Side-chain edits in a minibinder directed at HypA

The surface that the binder covers on the hydrogenase maturation factor HypA, from Pseudomonadota, is formed by a helix near the amino terminus and a strand at the carboxyl terminus. Nothing here rests on a binding experiment: all structures and outcomes are computed predictions.

Target sequence: MHEATITSALVKTLLAEATRHGVTHVKRVTVKIGMLKAVEPQALSFCFNMFAEGTIAENAELVIEHLPPIARCRGCQVQFKVPKFKFRCPDCDDTNLEIIQGEELFIDSFEI

Starting binder, 65 residues: QLFESEYRRNGVYLRLTYYPEEEDGRRRYRAVAEVIRGNLRFKVTFYSPDEDEIYRRADDFRARV

Folding the sequences together gives this model.
Amino acid sequence: MHEATITSALVKTLLAEATRHGVTHVKRVTVKIGMLKAVEPQALSFCFNMFAEGTIAENAELVIEHLPPIARCRGCQVQFKVPKFKFRCPDCDDTNLEIIQGEELFIDSFEI
Amino acid sequence: QLFESEYRRNGVYLRLTYYPEEEDGRRRYRAVAEVIRGNLRFKVTFYSPDEDEIYRRADDFRARV
């Protein structure tokens, strides 16, 4: 569903880049997922194996690395890791924050 | 024995880095190609026990940028 759509796009991107460089087999793929991204890792892995079947990424190991949420206070400019999803500046208590990490999902690397 | 090279071609940035390594008492080489193409940024890692082969594979990778 949601994970299937995301995973299909990831695999398509992976195959396009691998094929461009003449790669004939992919051993491992590392994906980074922000903790604020609503994606279930087990569903992502299942969909990845399904879409990779019959391609150069068949039987490739999928490694998922999670990125902690990091915010910047717009009031005092401090950057901080957001503990337990408490979106409040630890220095000045302001809730006017910019999320600078935690909403990503991308292919970080692959091993051939 | 770190060796590093950078290339820019057709709007693509490529950085190749080589690492000599030892695994189970055997020498091998790891090459890491960091590619930036438009909005995509990723790394490709490959290994070879043969120094000449790792450079050849890296050259082939670069030629396809």
């Amino acid at each position: 569903m949601h994970e299937a759509t995301i995973t299909s796009a990831l695999v398509k991107t992976l195959l396009a880049e691998a094929t461009r460089h003449g790669v004939t087999h992919v051993k491992r793929v590392t994906v980074k997922i922000g903790m604020l991204k609503a994606v279930e890792p087990q569903a992502l892995s299942f969909c990845f194996n399904m879409f990779a079947e019959g391609t150069i990424a068949e039987n490739a190991e999928l490694v998922i690395e999670h990125l902690p949420p990091i915010a910047r206070c717009r009031g005092c400019q401090v950057q901080f890791k957001v503990p337990k999803f408490k979106f409040r500046c630890p220095d000045c208590d302001d809730t006017n924050l910019e999320i600078i990490q935690g909403e990503e999902l991308f292919i970080d690397s692959f091993e051939i | 024995q770190l060796f590093e090279s950078e290339y820019r071609r057709n709007g693509v940035y490529l950085r190749l880095t080589y690492y000599p390594e030892e695994e189970d008492g055997r020498r091998r080489y790891r090459a890491v190609a960091e590619v930036i193409r438009g909005n995509l940024r990723f790394k490709v890692t490959f290994y070879s026990p043969d120094e000449d082969e790792i450079y050849r594979r890296a050259d082939d990778f670069r030629a396809r940028v």

The binder's fourth strand pairs with the target strand through backbone hydrogen bonds, from Lys43 and Thr45 to HypA Asp108, Phe110 and Ile112. Binder residues Val44, Phe46 and Tyr47 add packing along this edge. Against the target helix, which presents Thr13, Glu17, Arg20 and His21, the binder places Arg37, Leu40, Phe42, Phe61 and Arg64. Each variant is made from, and compared with, the working design, meaning the best design so far.

The loop edit p.Pro49Asp is inferior by the score. Pro49 has no steady contact with HypA, yet the variant cannot be placed reliably on the target. The contacts do not explain this, although proline's rigidity may help shape the loop.

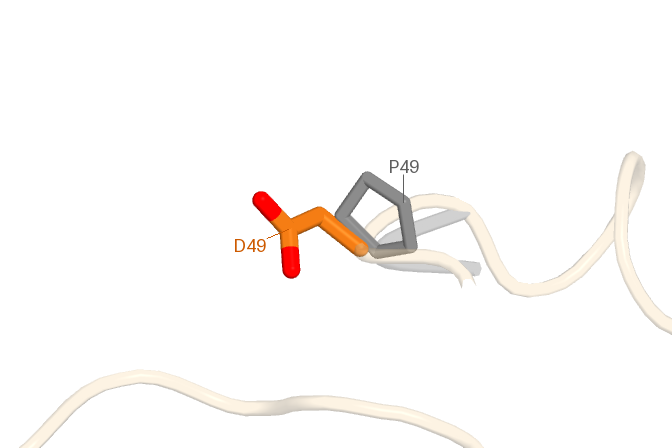
Edit p.Pro49Asp overlaid on the earlier pose, with the old side chain gray and the new one orange; target residues, blue in other close-ups, are too distant to appear. Dashes in these pictures mark polar contacts in a single prediction; only those that persist from model to model count as bonds in the text.

In the binder's helix, p.Arg64Glu also gives an inferior score. The arginine rests against target His21 and Gly22, whereas with glutamate the binding arrangement becomes uncertain. A shorter, oppositely charged side chain may cover the end of the target helix less well.

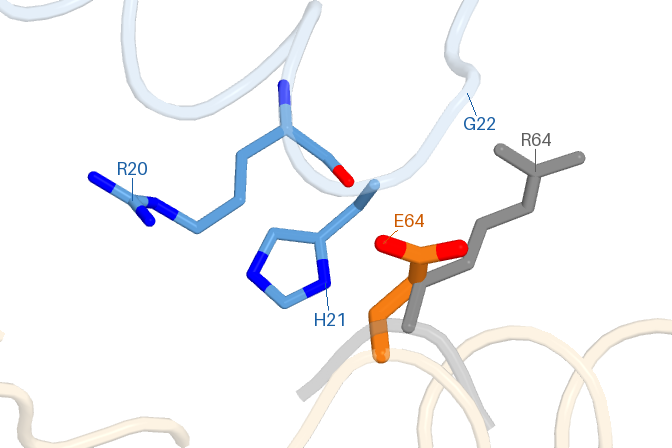
Edit p.Arg64Glu on the earlier pose, with target Arg20, His21 and Gly22.

With p.Phe42Tyr, in the fourth strand, the variant is far superior by the score and becomes the working design. The ring still lies against target Glu17 and Phe110, and the residue now forms hydrogen bonds to Glu17 and His21. Tyrosine probably suits this partly polar site because its hydroxyl supplies a polar partner without sacrificing aromatic packing. Nearby, binder Lys43 gains a salt bridge to target Asp108, while Thr45 loses contact with target Glu111.

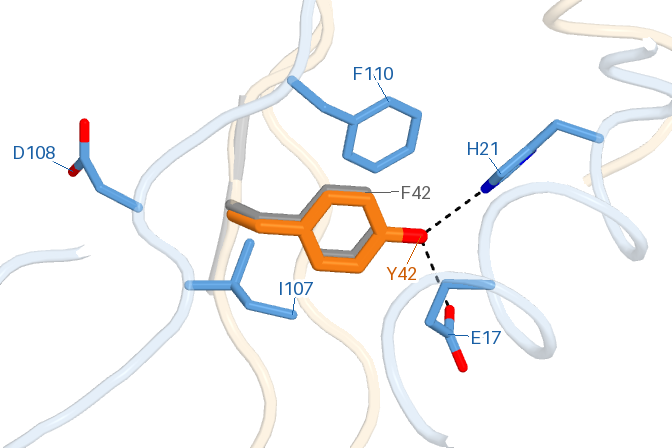
Edit p.Phe42Tyr among target Glu17, His21 and Phe110.

The third-strand edit p.Arg37Glu scores as far inferior. Arg37 forms a salt bridge with target Glu17 and lies along target Arg20, despite the two arginines' like charge. The variant has no dependable placement, plausibly because glutamate turns attraction to Glu17 into repulsion.

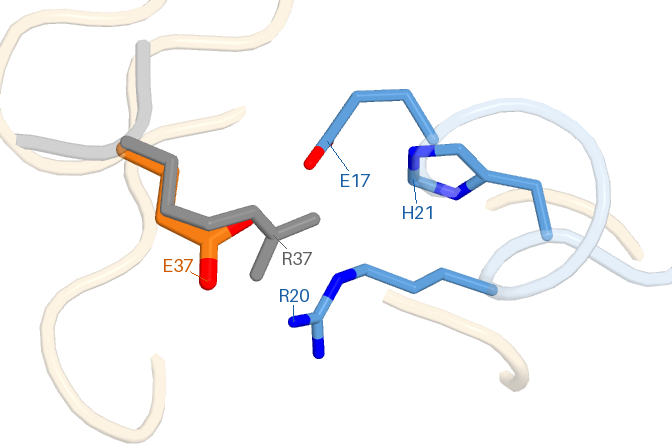
Edit p.Arg37Glu on the earlier pose, with target Glu17, Arg20 and His21.

Combining p.Tyr19Phe, p.Asn39Ser and p.Tyr42Phe yields a far inferior score. Binder positions 19, in the second strand, and 39, in a loop, have no steady target contact before or after. Position 42 keeps its packing but loses its hydrogen bonds to target Glu17 and His21. That loss is the likeliest cause, though this variant does not isolate it. New contacts from binder Phe61 and Arg64 to the target helix do not compensate.

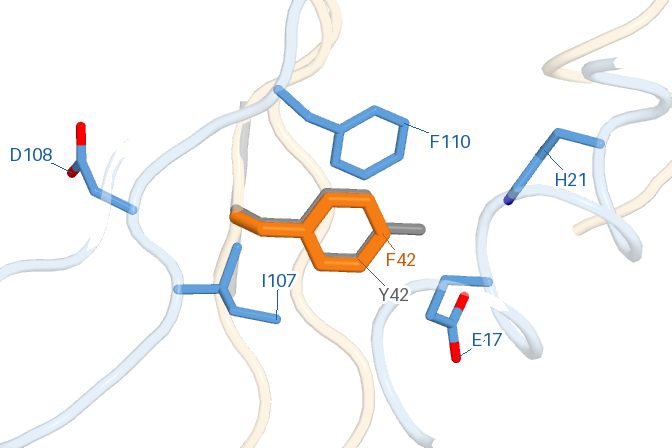
Edit p.Tyr42Phe beside target Glu17, His21 and Phe110.

A variant carrying p.Arg37Met, p.Lys43Met and p.Phe46Val is far inferior by the score, and its position on HypA is unresolved. The edits remove the charges that pair with target Glu17 and Asp108 and shrink the side chain against target Ile112. Any of these could contribute.

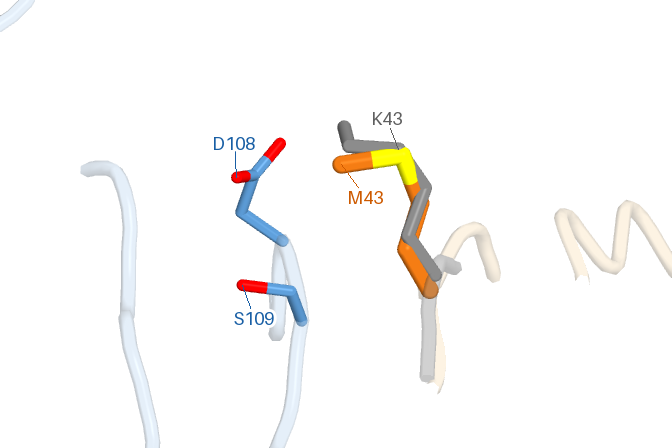
Edit p.Lys43Met with target Asp108 and Ser109.

In the pairing strand, p.Thr45Ile proves superior by the score and is carried forward. The backbone hydrogen bonds to target Phe110 and Ile112 persist, and the new side chain lies across target Ser109 and Glu111. Isoleucine shares threonine's strand-favoring branched shape but offers more nonpolar surface, which may account for the gain. Binder Val35 also comes into contact with target His21.

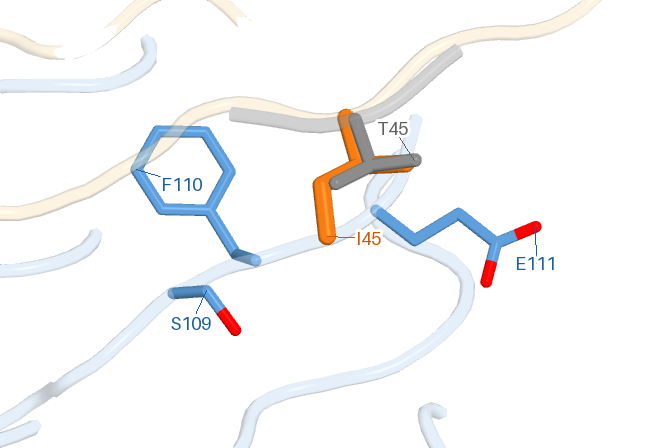
Edit p.Thr45Ile with target Ser109, Phe110 and Glu111.

Together, p.Arg37Thr, p.Ile45Val and p.Tyr47Asp score as far inferior, and no reliable complex is predicted. Threonine cannot keep the salt bridge to target Glu17, valine offers less packing surface, and aspartate puts a negative charge where tyrosine touches target Glu111. Their separate effects are unknown.

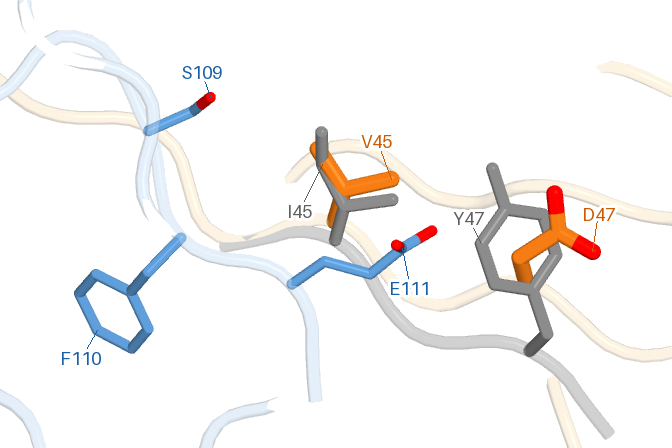
Edits p.Ile45Val and p.Tyr47Asp with target Ser109, Phe110 and Glu111.

The fourth-strand edit p.Phe46Met leaves the score essentially unchanged and is not retained. Methionine meets target Ile112 as phenylalanine does, suggesting that another large nonpolar side chain can serve. Binder Arg37 and Arg57 gain hydrogen bonds to target His21 and the Ile112 backbone, respectively, while Val35 loses its contact with His21.

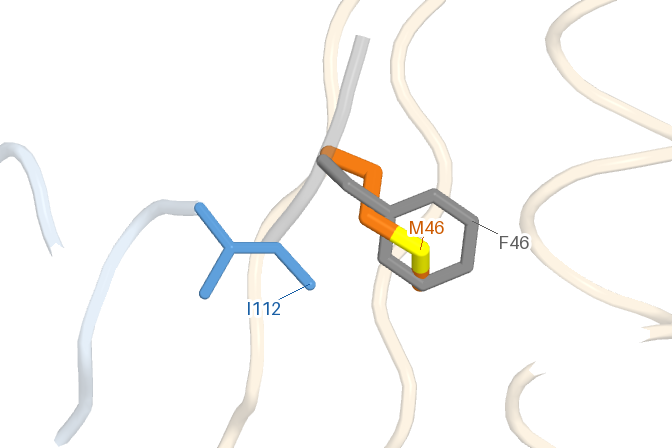
Edit p.Phe46Met beside target Ile112.

At the binder's carboxyl terminus, p.Val65Gln is superior by the score and enters the working design. Valine makes no lasting target contact, whereas glutamine forms a hydrogen bond to target His21. The reach and polarity of its amide probably explain the advantage, which comes even though binder Arg64 loses contact with target His21 and Gly22.

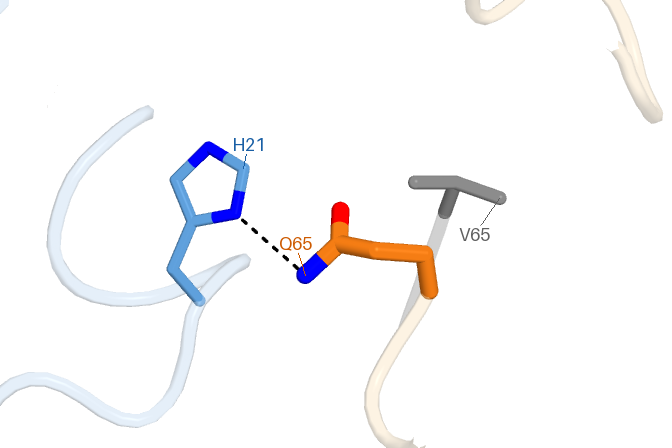
Edit p.Val65Gln beside target His21.

For p.Phe46Asn, the score is far inferior. Asparagine still touches target Ile112, and binder Arg64 regains its contacts with target His21 and Gly22, so no lost contact explains the result. Since methionine is tolerated here, the likely difficulty is a small polar amide facing a hydrophobic partner.

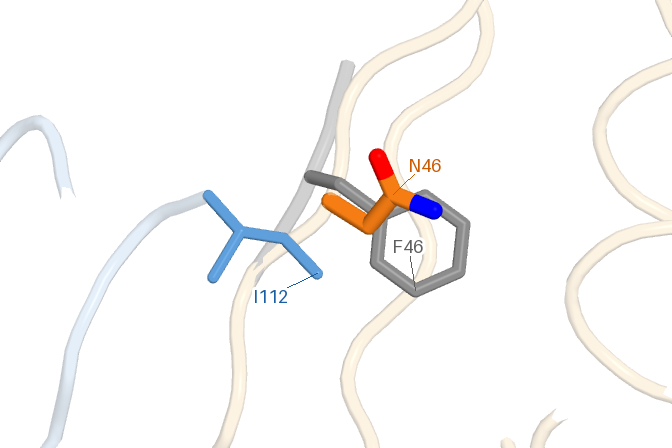
Edit p.Phe46Asn beside target Ile112.

The set p.Val12Gln, p.Tyr42Lys and p.Phe61Trp is far inferior by the score and leaves the docking uncertain. In the working design, binder Val12, in the second strand, only grazes target Arg20, while Phe61 leans on target His21. Losing Tyr42's ring and hydroxyl is a plausible cause, but the bulkier tryptophan or the glutamine may also matter.

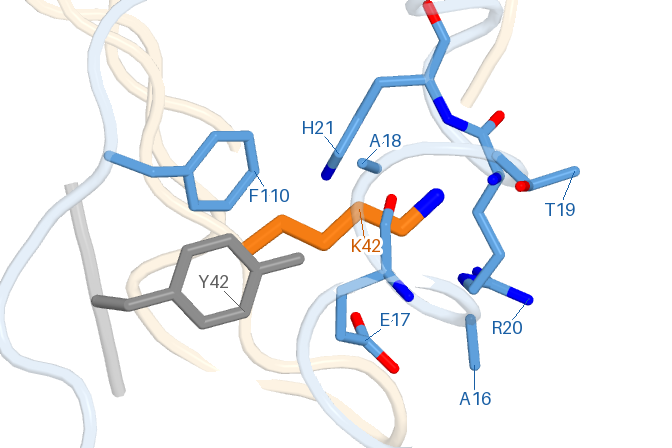
Edit p.Tyr42Lys on the earlier pose, with target residues including Glu17, His21 and Phe110.

The helix edit p.Asp52Ala makes no appreciable difference to the score and is set aside. Neither side chain engages HypA consistently.

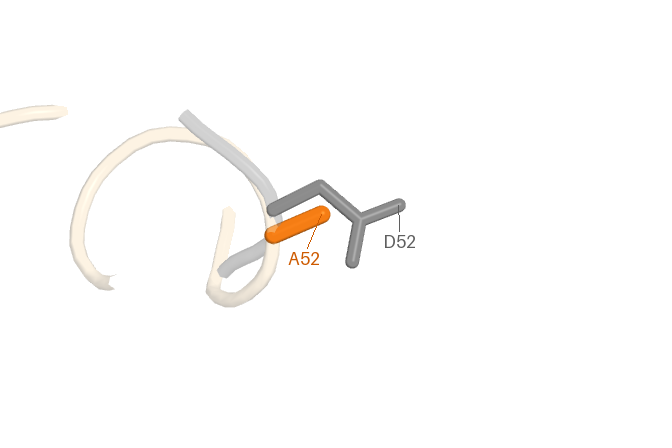
Edit p.Asp52Ala, with no target residue near enough to draw.

Introducing p.Gln1Met, p.Phe3Ala and p.Ala58Gly produces a superior score, and all three are kept. They lie at the binder's amino terminus, in its first strand and in its helix, respectively. None has a steady target contact before or after, so the contacts offer no explanation, and no single edit can be credited.

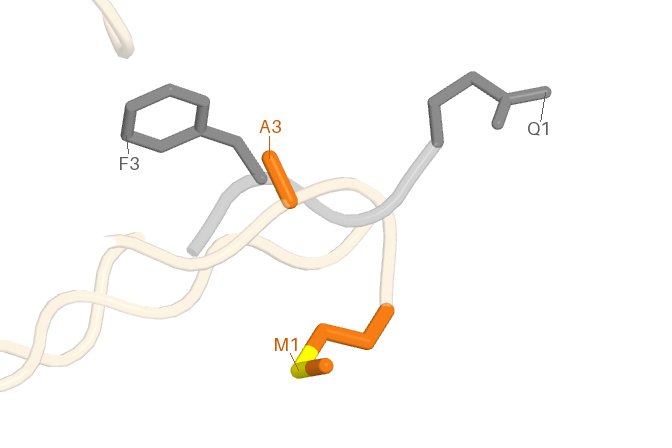
Edits p.Gln1Met and p.Phe3Ala, with the old binder overlaid on the new pose and no target residue nearby.

In the pairing strand, p.Lys43Ile is far inferior by the score. Lys43 makes backbone hydrogen bonds to target Asp108 and Phe110, touches Ser109 and forms a salt bridge with Asp108. Isoleucine could in principle keep the backbone bonds, yet the variant finds no convincing placement, which suggests that lysine's charge or reach matters.

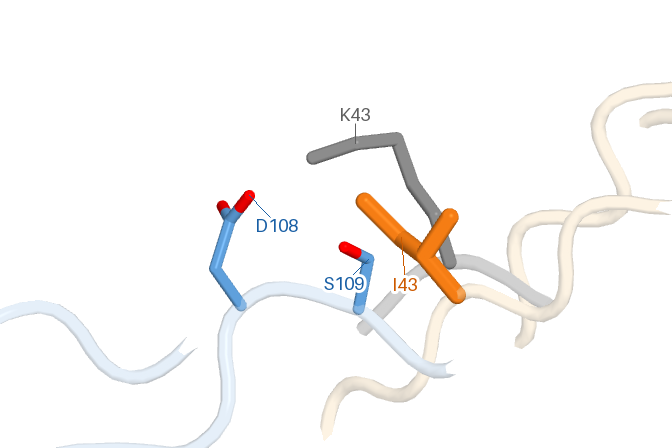
Edit p.Lys43Ile on the earlier pose, with target Asp108 and Ser109.

The p.Tyr42Asn variant scores as far inferior. Asparagine preserves the hydrogen bonds to target Glu17 and His21 but no longer reaches Phe110. Binder Leu40 also parts from target Thr13 and Glu17, and Lys43 loses its backbone bond to target Asp108. Hydrogen bonding without the ring appears insufficient.

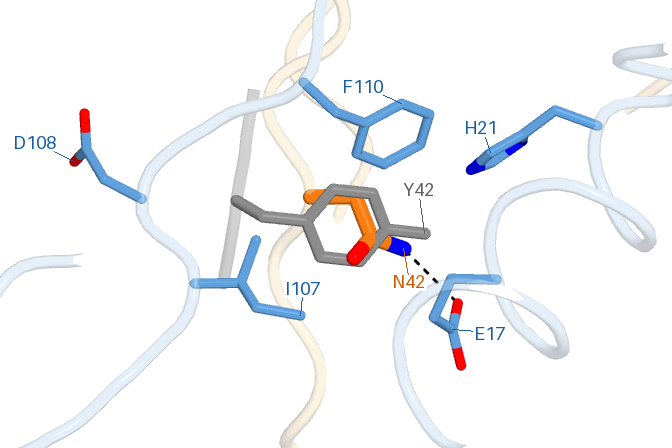
Edit p.Tyr42Asn among target Glu17, His21, Asp108 and Phe110.

Made alone, p.Tyr42Phe is far inferior by the score as well. Phenylalanine sits against target Glu17, His21 and Phe110, but its side chain cannot form hydrogen bonds. This variant isolates the hydroxyl and, taken with the asparagine result, implies that the site needs both ring and polar group.

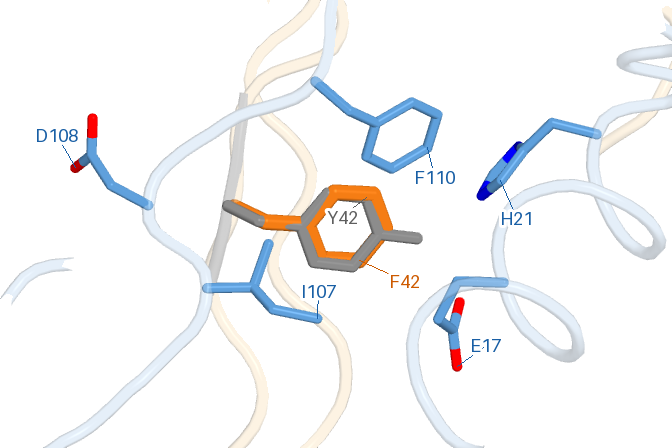
Edit p.Tyr42Phe among target Glu17, His21 and Phe110.

With p.Tyr42Glu, the score is again far inferior. Glutamate forms a salt bridge to target Arg20 and a hydrogen bond to His21, but gives up Phe110 and brings a negative charge close to Glu17. Binder Arg37 loses its salt bridge and Leu40 its packing on the target helix, consistent with a disturbance that spreads to neighboring residues.

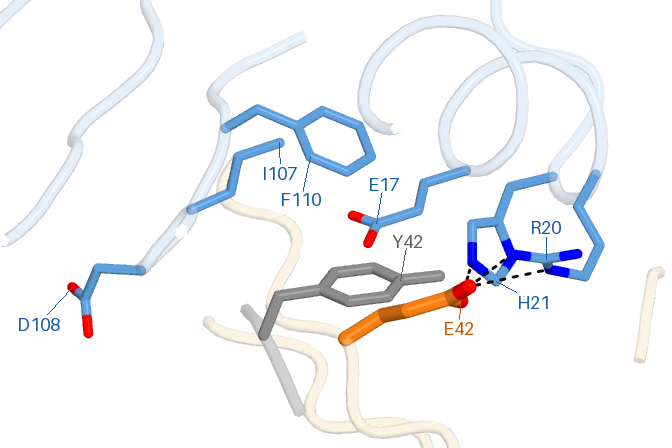
Edit p.Tyr42Glu among target Glu17, Arg20, His21 and Phe110.

The helix edit p.Glu53Asp is about level with the working design by the score and is not adopted. It conserves the charge at a position with no steady target contact in either form.

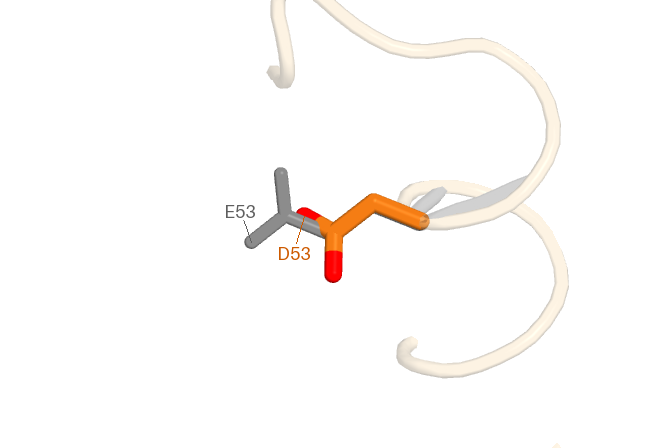
Edit p.Glu53Asp, with no target residue near enough to draw.

The best design overall carries p.Gln1Met, p.Phe3Ala, p.Phe42Tyr, p.Thr45Ile, p.Ala58Gly and p.Val65Gln. It is far superior to the starting binder by the score, and its interface is predicted with confidence.

Final sequence: MLAESEYRRNGVYLRLTYYPEEEDGRRRYRAVAEVIRGNLRYKVIFYSPDEDEIYRRGDDFRARQ

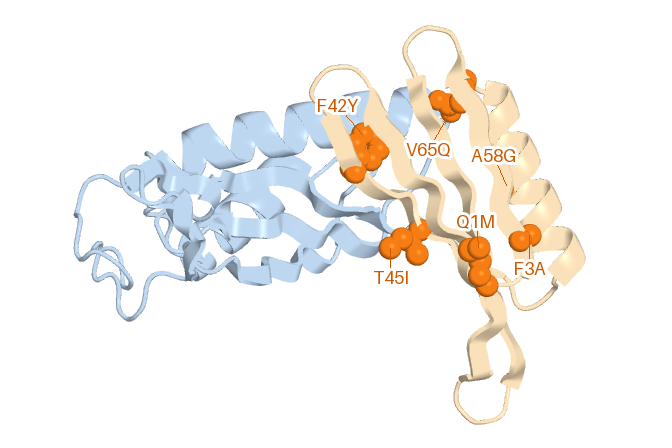
The final complex, with HypA pale blue, the binder pale orange and side chains that differ from the start as orange spheres.

Against this surface, the predictions favor a binder strand whose backbone, at positions 43 and 45, pairs with target Asp108, Phe110 and Ile112. Along that strand they prefer tyrosine at 42, which joins packing on target Phe110 with hydrogen bonds to Glu17 and His21. They also favor lysine at 43 opposite target Asp108, isoleucine at 45 over target Glu111, and a large nonpolar residue, phenylalanine or methionine, at 46 against target Ile112. Facing the target helix, the preferred residues are arginine at 37 for Glu17 and glutamine at 65 for His21. The predictions argue against acidic residues at binder positions 37, 42, 49 and 64, a small polar residue at 46, exchanging Lys43 for a hydrophobic residue, and giving up either the ring or the hydroxyl of Tyr42.